# Side-chain replacements in a nanobody against a Rhizobium DUF982 protein

The target, a DUF982 domain-containing protein from a Rhizobium species: MDMWKPPVIIIGTESGAMFTIADSRAAIDFLLMRWTGKLSPAYQTAIYVCGRSIADQKETAAAQEAFLAVLSDAEIAFDFLQ

The starting nanobody: EVQLVESGGGLVQAGGSLRLSCAASGFLLSTYDTTWYRQAPGKEREWVAAINPGGLIDYADSVKGRFTISRDNSKNTVYLQMNSLKPEDTAVYYCNVLGLRNGVILFDYWGQGTQVTVSS

Here is the predicted structure of the unmutated complex.
């Protein structure tokens, strides 16, 4: 099981849409298909770390942390869904 | 077979233009991030420009306004149009593809690079 506990909810998108990110696959899909910020090295690192987490079926905390670093770098508000 | 081939490099005088190509076979570029990097002798590899599957584009400050990245899905190719070239743009240029293949497999692939030399 590679689900994040707790999931992350992205609140501060420019469109006002909210997104629930419950695993590394959802995180990568968001970065590839929904992202509107900078395509900086932190963004690329998050895709890589999340991808490794999927391949290894572990390191979900490191994957979540890498994803949150992208949101923090972009000053996008988020919370944990509980 | 997966291949990623850069081309279009060469020798050009300052103020000139070149168009680099990054052509993919064995996979569709449109489902991945494509990023151009460059590396000058004795320097670290530098991020230059990127385009993601949604078409979002970003540039390093040093090339903004002079370089344009684009993707032609019918040719499965990403381009880097380089205008107003300066001697400091001299480097080997690499394209990189990053994302998930088949939704579950990390795919991180690099071309072999193409040399760009800008003379003063």
């Amino acid at each position: 099981m590679d689900m994040w506990k707790p999931p992350v909810i992205i609140i501060g998108t420019e469109s006002g849409a909210m997104f629930t990110i419950a695993d590394s696959r959802a995180a990568i899909d968001f970065l590839l298909m929904r992202w509107t910020g900078k395509l900086s090295p932190a963004y690329q690192t998050a895709i890589y770390v999340c991808g490794r987490s999927i391949a290894d079926q572990k390191e979900t905390a490191a994957a979540q942390e890498a994803f949150l670093a992208v949101l923090s770098d972009a000053e996008i508000a988020f919370d944990f869904l509980q | 077979e997966v291949q990623l081939v850069e081309s279009g490099g060469g020798l050009v005088q300052a103020g000139g233009s070149l168009r680099l190509s990054c052509a993919a076979s064995g996979f569709l570029l449109s489902t991945y991030d494509t990023t151009w990097y460059r590396q000058a002798p004795g320097k670290e590899r530098e991020w230059v420009a990127a385009i993601n599957p949604g078409g979002l584009i970003d540039y390093a400050d040093s090339v903004k306004g002079r370089f344009t990245i684009s993707r032609d899905n019918s040719k499965n190719t990403v381009y880097l149009q380089m205008n107003s070239l300066k001697p400091e743009d001299t480097a080997v240029y690499y394209c990189n593809v990053l994302g998930l293949r088949n939704g579950v497999i990390l795919f991180d692939y690099w071309g072999q690079g193409t040399q760009v030399t800008v003379s003063s």

The site ran mainly from target R25 to I54, covering helical surface and a loop from W35 to S40. Numbering is sequential along each chain, without an antibody scheme.

All structures here were modelled, so every effect on binding is a prediction, not a measurement. Each trial was compared with the parent, the best design up to that point.

## L to D at position 100

In the nanobody's CDR3, L100 rested against target R25, I28 and I54. The replacement was computed to be unfavorable. Aspartate formed a salt bridge with R25, but gave up the hydrophobic contacts and sat near the target's negatively charged D29, which probably outweighed the gain.

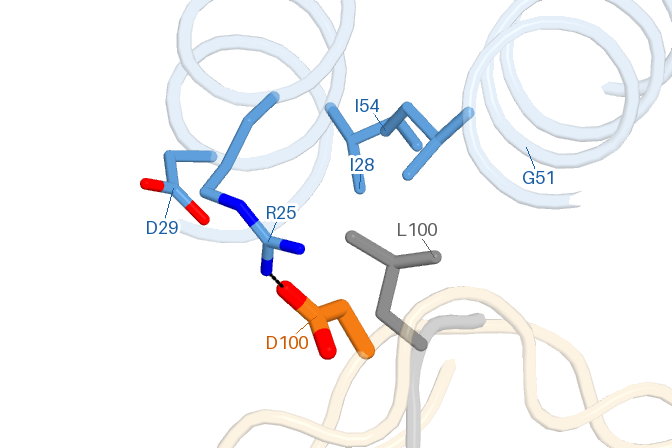
L to D at position 100 near target R25, I28, D29 and I54, with the old side chain gray, the new orange and target residues blue. In every panel, a dashed line is a polar contact in that particular model; a bond that most other predictions lack is treated as absent in the text.

## N to E at position 52, G to I at position 54

In CDR2, N52 hydrogen-bonded to the backbone of target L32 and contacted L39, while G54 only grazed L32. The pair was predicted to destabilize the complex severely. No reliable binding arrangement emerged, and either replacement could have been responsible.

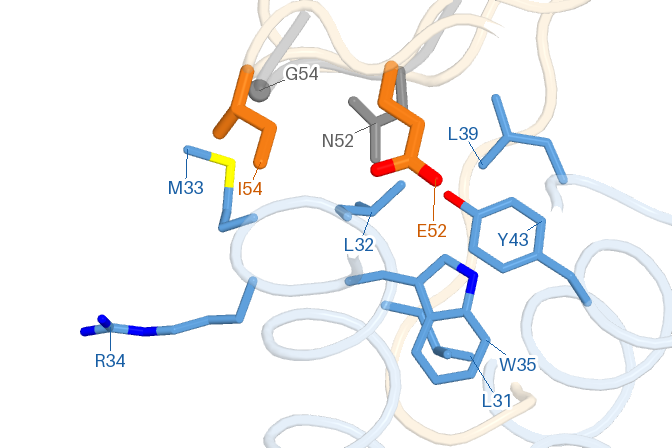
N to E at position 52 and G to I at position 54, overlaid on the parent's pose near target L32 and L39.

## N to F at position 52

Here N52, the partner of target L32 and L39, changed alone. Predicted binding diminished sharply, and the nanobody could not be placed with confidence. Phenylalanine cannot make asparagine's hydrogen bond and may also have been too bulky.

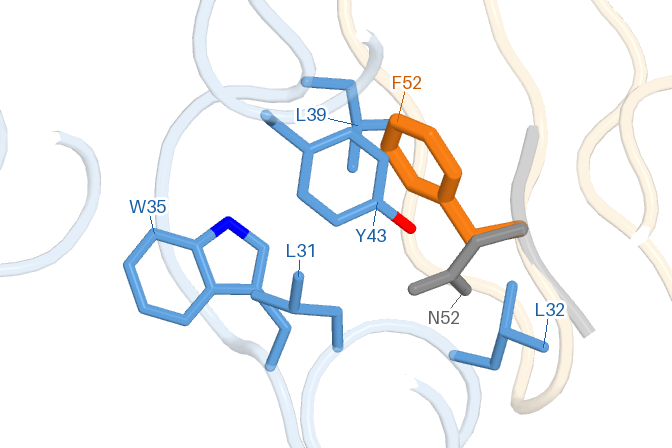
N to F at position 52, overlaid on the parent's pose near target L32 and L39.

## L to Q at position 106

CDR3's L106 lay against target Y48, G51 and R52. The modelled interface deteriorated badly, leaving no dependable pose. This patch, where glycine leaves the helix surface open, likely suited a nonpolar side chain better than an amide.

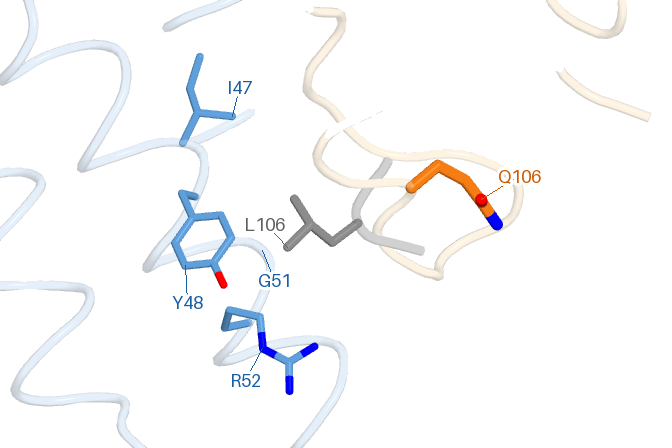
L to Q at position 106 beside target Y48, G51 and R52.

## G to A at position 99, L to W at position 100

The binder's G99 brushed target L32 and I47, and L100 met R25, I28 and I54. Enlarging both was computed to be highly unfavorable. The pose became uncertain, perhaps through crowding at either position.

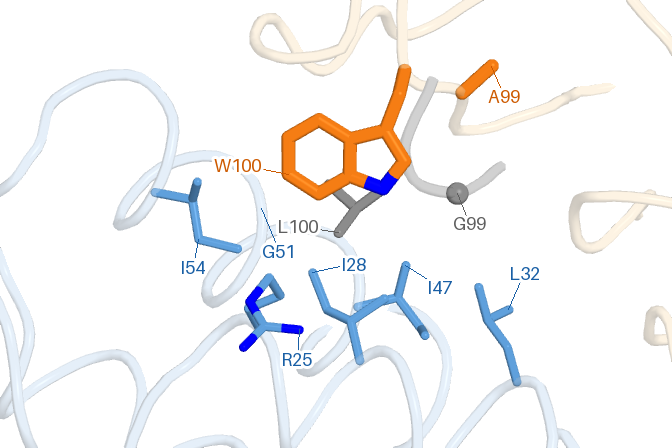
G to A at position 99 and L to W at position 100 near target I28, L32, I47 and I54.

## L to V at position 98

L98, in CDR3, contacted target Q44 and I47. Shortening it was predicted to diminish binding. Valine kept I47 but apparently could not reach Q44, which also lost its hydrogen bond to binder T35.

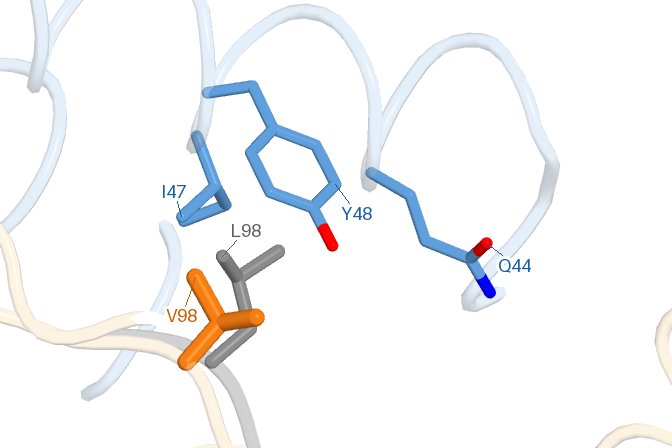
L to V at position 98 beside target Q44 and I47.

## V to D at position 104

CDR3's V104 made only glancing contact with target R25 and I54. The modelled interface improved, and this design became the parent. Aspartate formed a salt bridge with R25, probably paying off because, unlike at position 100, little packing was sacrificed. The hydrogen bond to target Y43 also passed from binder D33 to N52.

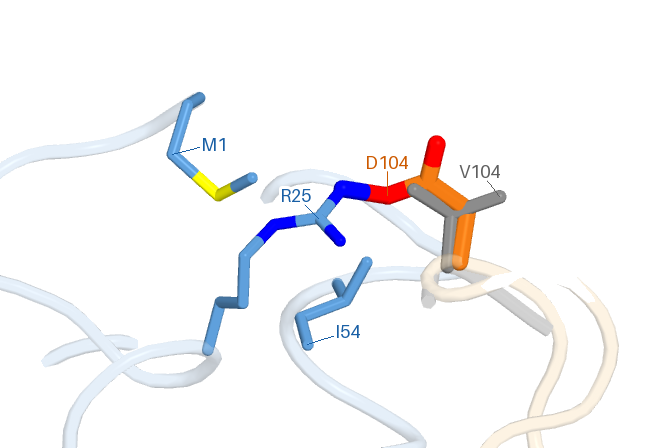
V to D at position 104 near target R25 and I54.

## P to K at position 53, G to V at position 54

The binder's P53 sat against target L32 and M33, and G54 now shared a backbone hydrogen bond with L32. These replacements were predicted to destabilize the complex. Lysine kept proline's contacts, but valine found no lasting partner. The distant salt bridge from binder D104 also vanished, suggesting a wider shift.

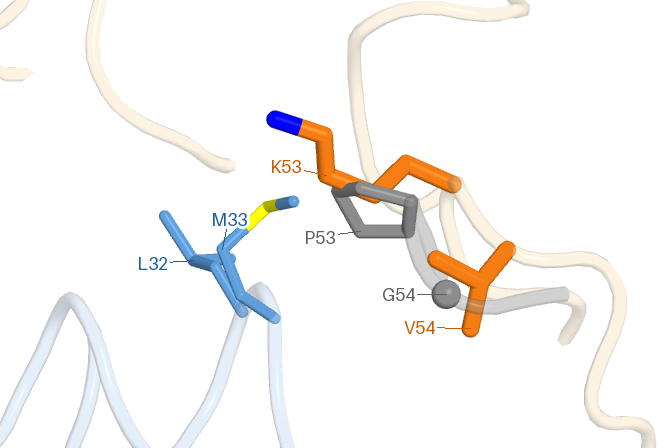
P to K at position 53 and G to V at position 54 beside target L32 and M33.

## D to F at position 58, L to P at position 106

CDR2's D58 touched target K38 and L39 and hydrogen-bonded to the L39 backbone, while L106 covered Y48, G51 and R52. Predicted binding fell steeply, with no credible pose. Losing the hydrogen bond or distorting CDR3 with proline could each have explained it.

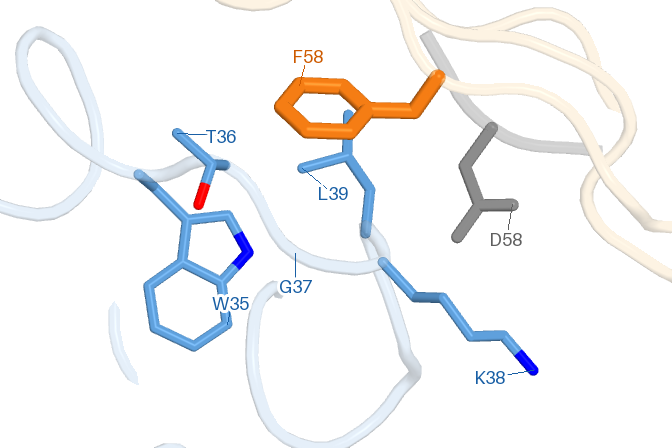
D to F at position 58 beside target K38 and L39.

## G to M at position 54

Binder G54, with its backbone bond to target L32, now changed alone. The replacement was computed to be favorable and was carried forward. Methionine settled against target M33, likely supplying hydrophobic contact that glycine could not. Binder D33, W47 and N52 gained packing too, although Y37 lost its hydrogen bond to target Q44.

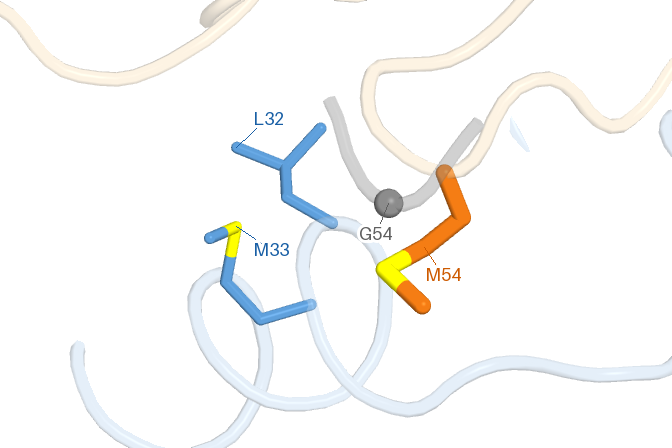
G to M at position 54 beside target L32 and M33.

## A to K at position 50, L to P at position 56

In CDR2, A50 touched target L39, and L56 lay along W35, T36 and L39. The modelled interface deteriorated drastically, and no pose could be trusted. Lysine may have crowded L39, or proline may have bent CDR2.

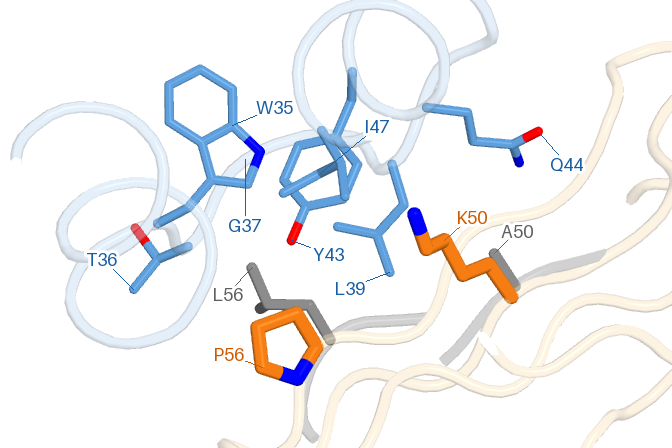
A to K at position 50 and L to P at position 56 near target W35, T36 and L39.

## D to Q at position 104, D to V at position 108

CDR3's D104 paired with target R25, and D108 leaned on Y48. Removing both charges was predicted to diminish binding. Valine retained Y48, whereas glutamine only skimmed R25 and I54, making the lost salt bridge the likelier cause.

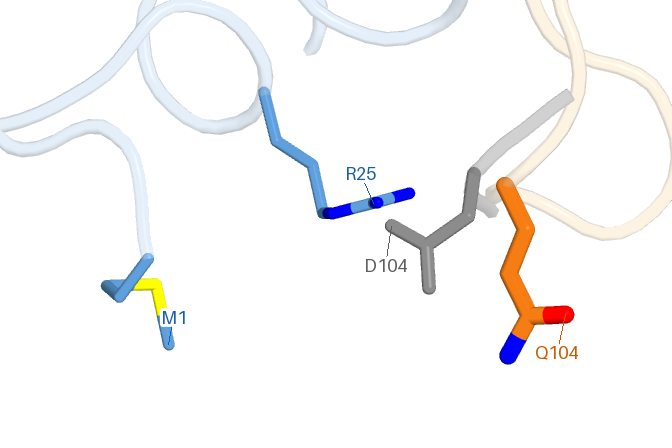
D to Q at position 104 near target M1 and R25.

## L to R at position 56, N to P at position 102

Binder L56 contacted target W35, T36 and L39, while N102 in CDR3 had no persistent partner. The pair was predicted to stabilize the complex and gave the new parent. Arginine lay along T36, G37 and L39 and hydrogen-bonded to the backbone of T36 and G37, plausibly suiting the loop's exposed carbonyls. Binder N52 gained a bond to the W35 backbone. Proline stayed clear of the target but may have stiffened CDR3, so the credit could not be divided.

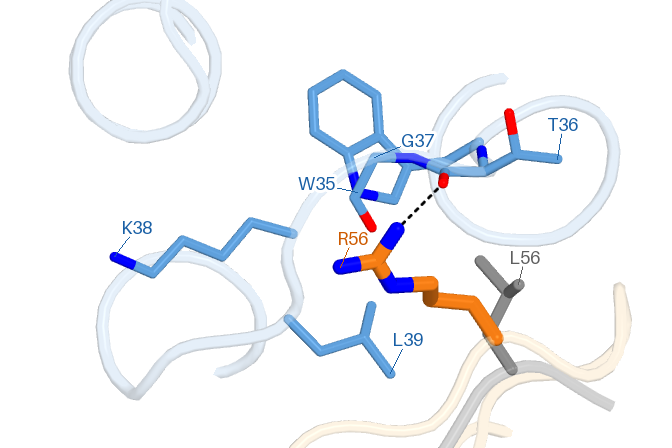
L to R at position 56 beside target T36, G37 and L39.

## P to Y at position 53

Binder P53 nestled against target L32 and M33. Tyrosine there was computed to be strongly unfavorable. It hydrogen-bonded to the L32 backbone but abandoned M33, and binder D33 lost contacts with target Y43 and Q44. The larger ring may have displaced neighboring loops.

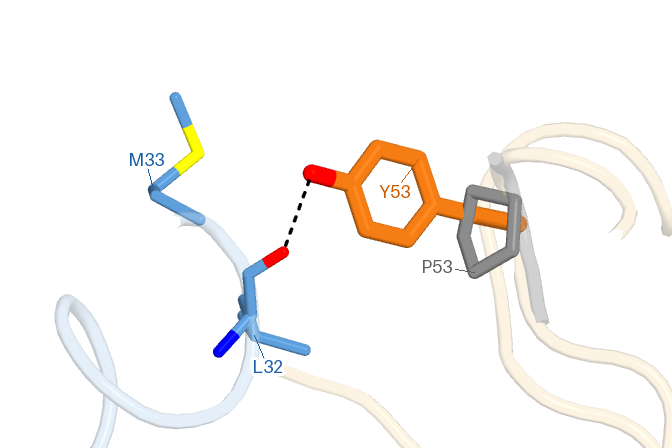
P to Y at position 53 near target L32 and M33, with the parent overlaid on the new pose.

## D to N at position 33

In CDR1, D33 touched target Y43 and Q44 and hydrogen-bonded to Q44. Predicted binding was essentially unchanged, and the parent stayed. Asparagine kept the Y43 contact and the Q44 bond, suggesting that the charge was dispensable.

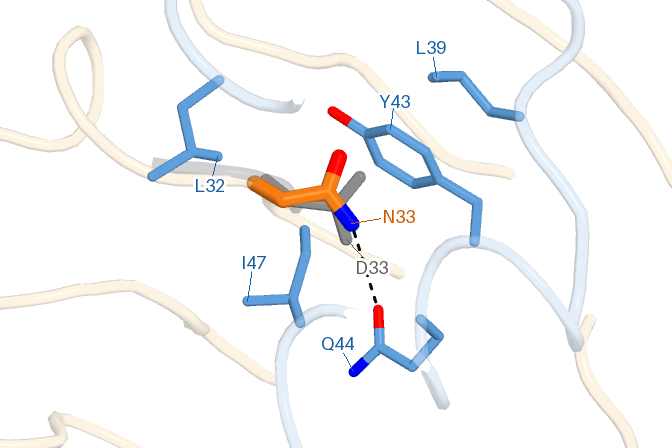
D to N at position 33 beside target Y43 and Q44.

## G to S at position 99

Binder G99 lightly touched target L32 and I47. With serine, the modelled interface deteriorated greatly. The new residue still grazed L32, while binder D33 and W47 lost contacts with target Q44. These shifts hardly explained so large an effect; CDR3 may have needed glycine's backbone freedom.

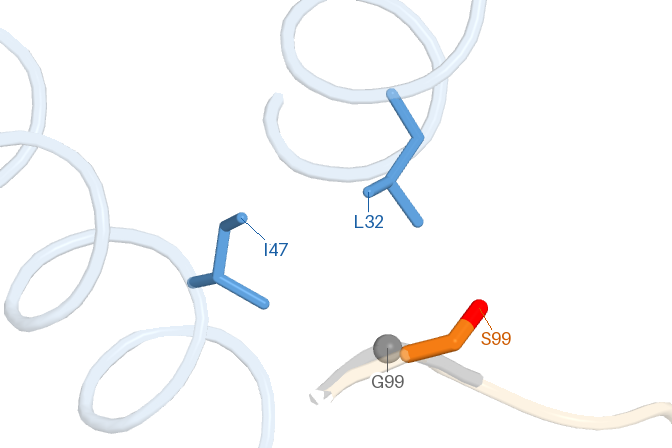
G to S at position 99 near target L32 and I47.

## P to I at position 53

The binder's P53, against target L32 and M33, gave way to another nonpolar residue. This was predicted to destabilize the complex considerably. Isoleucine kept only L32, and binder D33 and W47 lost hydrogen bonds to target Q44. Proline's shape probably mattered beyond its hydrophobicity.

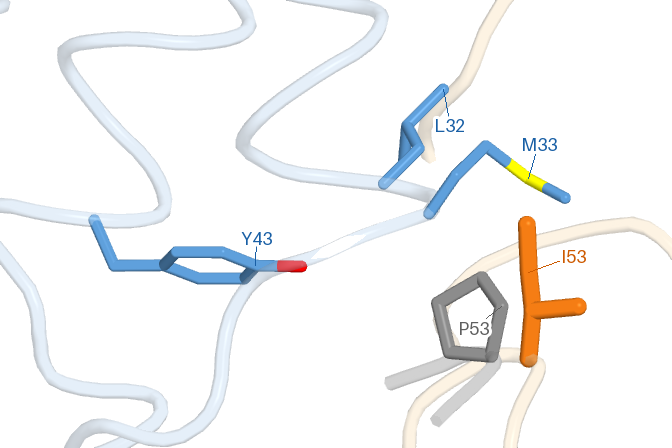
P to I at position 53 beside target L32 and M33.

## P to R at position 53, L to Y at position 100

Binder P53 contacted target L32 and M33, and L100 contacted I28 and I54. Together the replacements were predicted to diminish binding greatly. Both new residues kept those partners, but binder D33 again lost its hold on target Q44. That echoed the single replacements of P53, though tyrosine may have contributed.

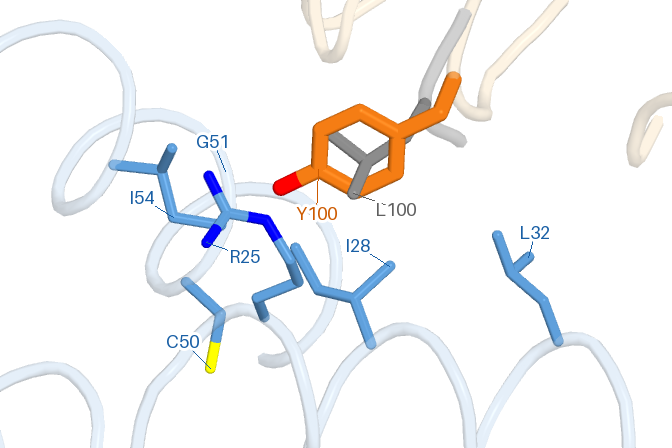
L to Y at position 100 beside target I28 and I54.

## The resulting design

The best design overall: EVQLVESGGGLVQAGGSLRLSCAASGFLLSTYDTTWYRQAPGKEREWVAAINPMGRIDYADSVKGRFTISRDNSKNTVYLQMNSLKPEDTAVYYCNVLGLRPGDILFDYWGQGTQVTVSS

It carried V to D at position 104, G to M at position 54, L to R at position 56 and N to P at position 102. Its modelled interface was confident and much improved over the start.

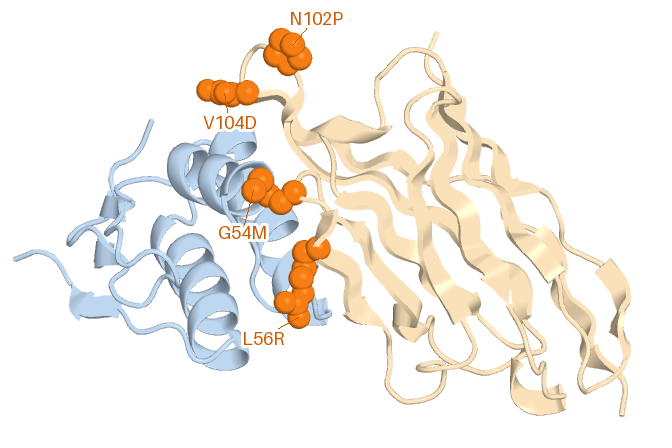
The final complex, with the target pale blue, the binder pale orange and side chains differing from the start as orange spheres.

## What this target wanted from a binder

The predictions favored leucines at binder positions 98, 100 and 106, covering the target's helical surface around I47, I28, I54 and Y48. They favored an acid for target R25, placed at position 104 where it cost little packing.

In CDR2, they favored proline at 53 and methionine at 54 against target M33. The target's loop was met by backbone hydrogen bonds from N52, D58 and R56, the last tested only alongside P102. Target Q44 took hydrogen bonds from binder T35, W47 and position 33, where aspartate and asparagine served about equally.

The predictions argued against shortening L98, putting a charge at 100 or a polar group at 106, adding bulk at 52, and replacing P53 or G99.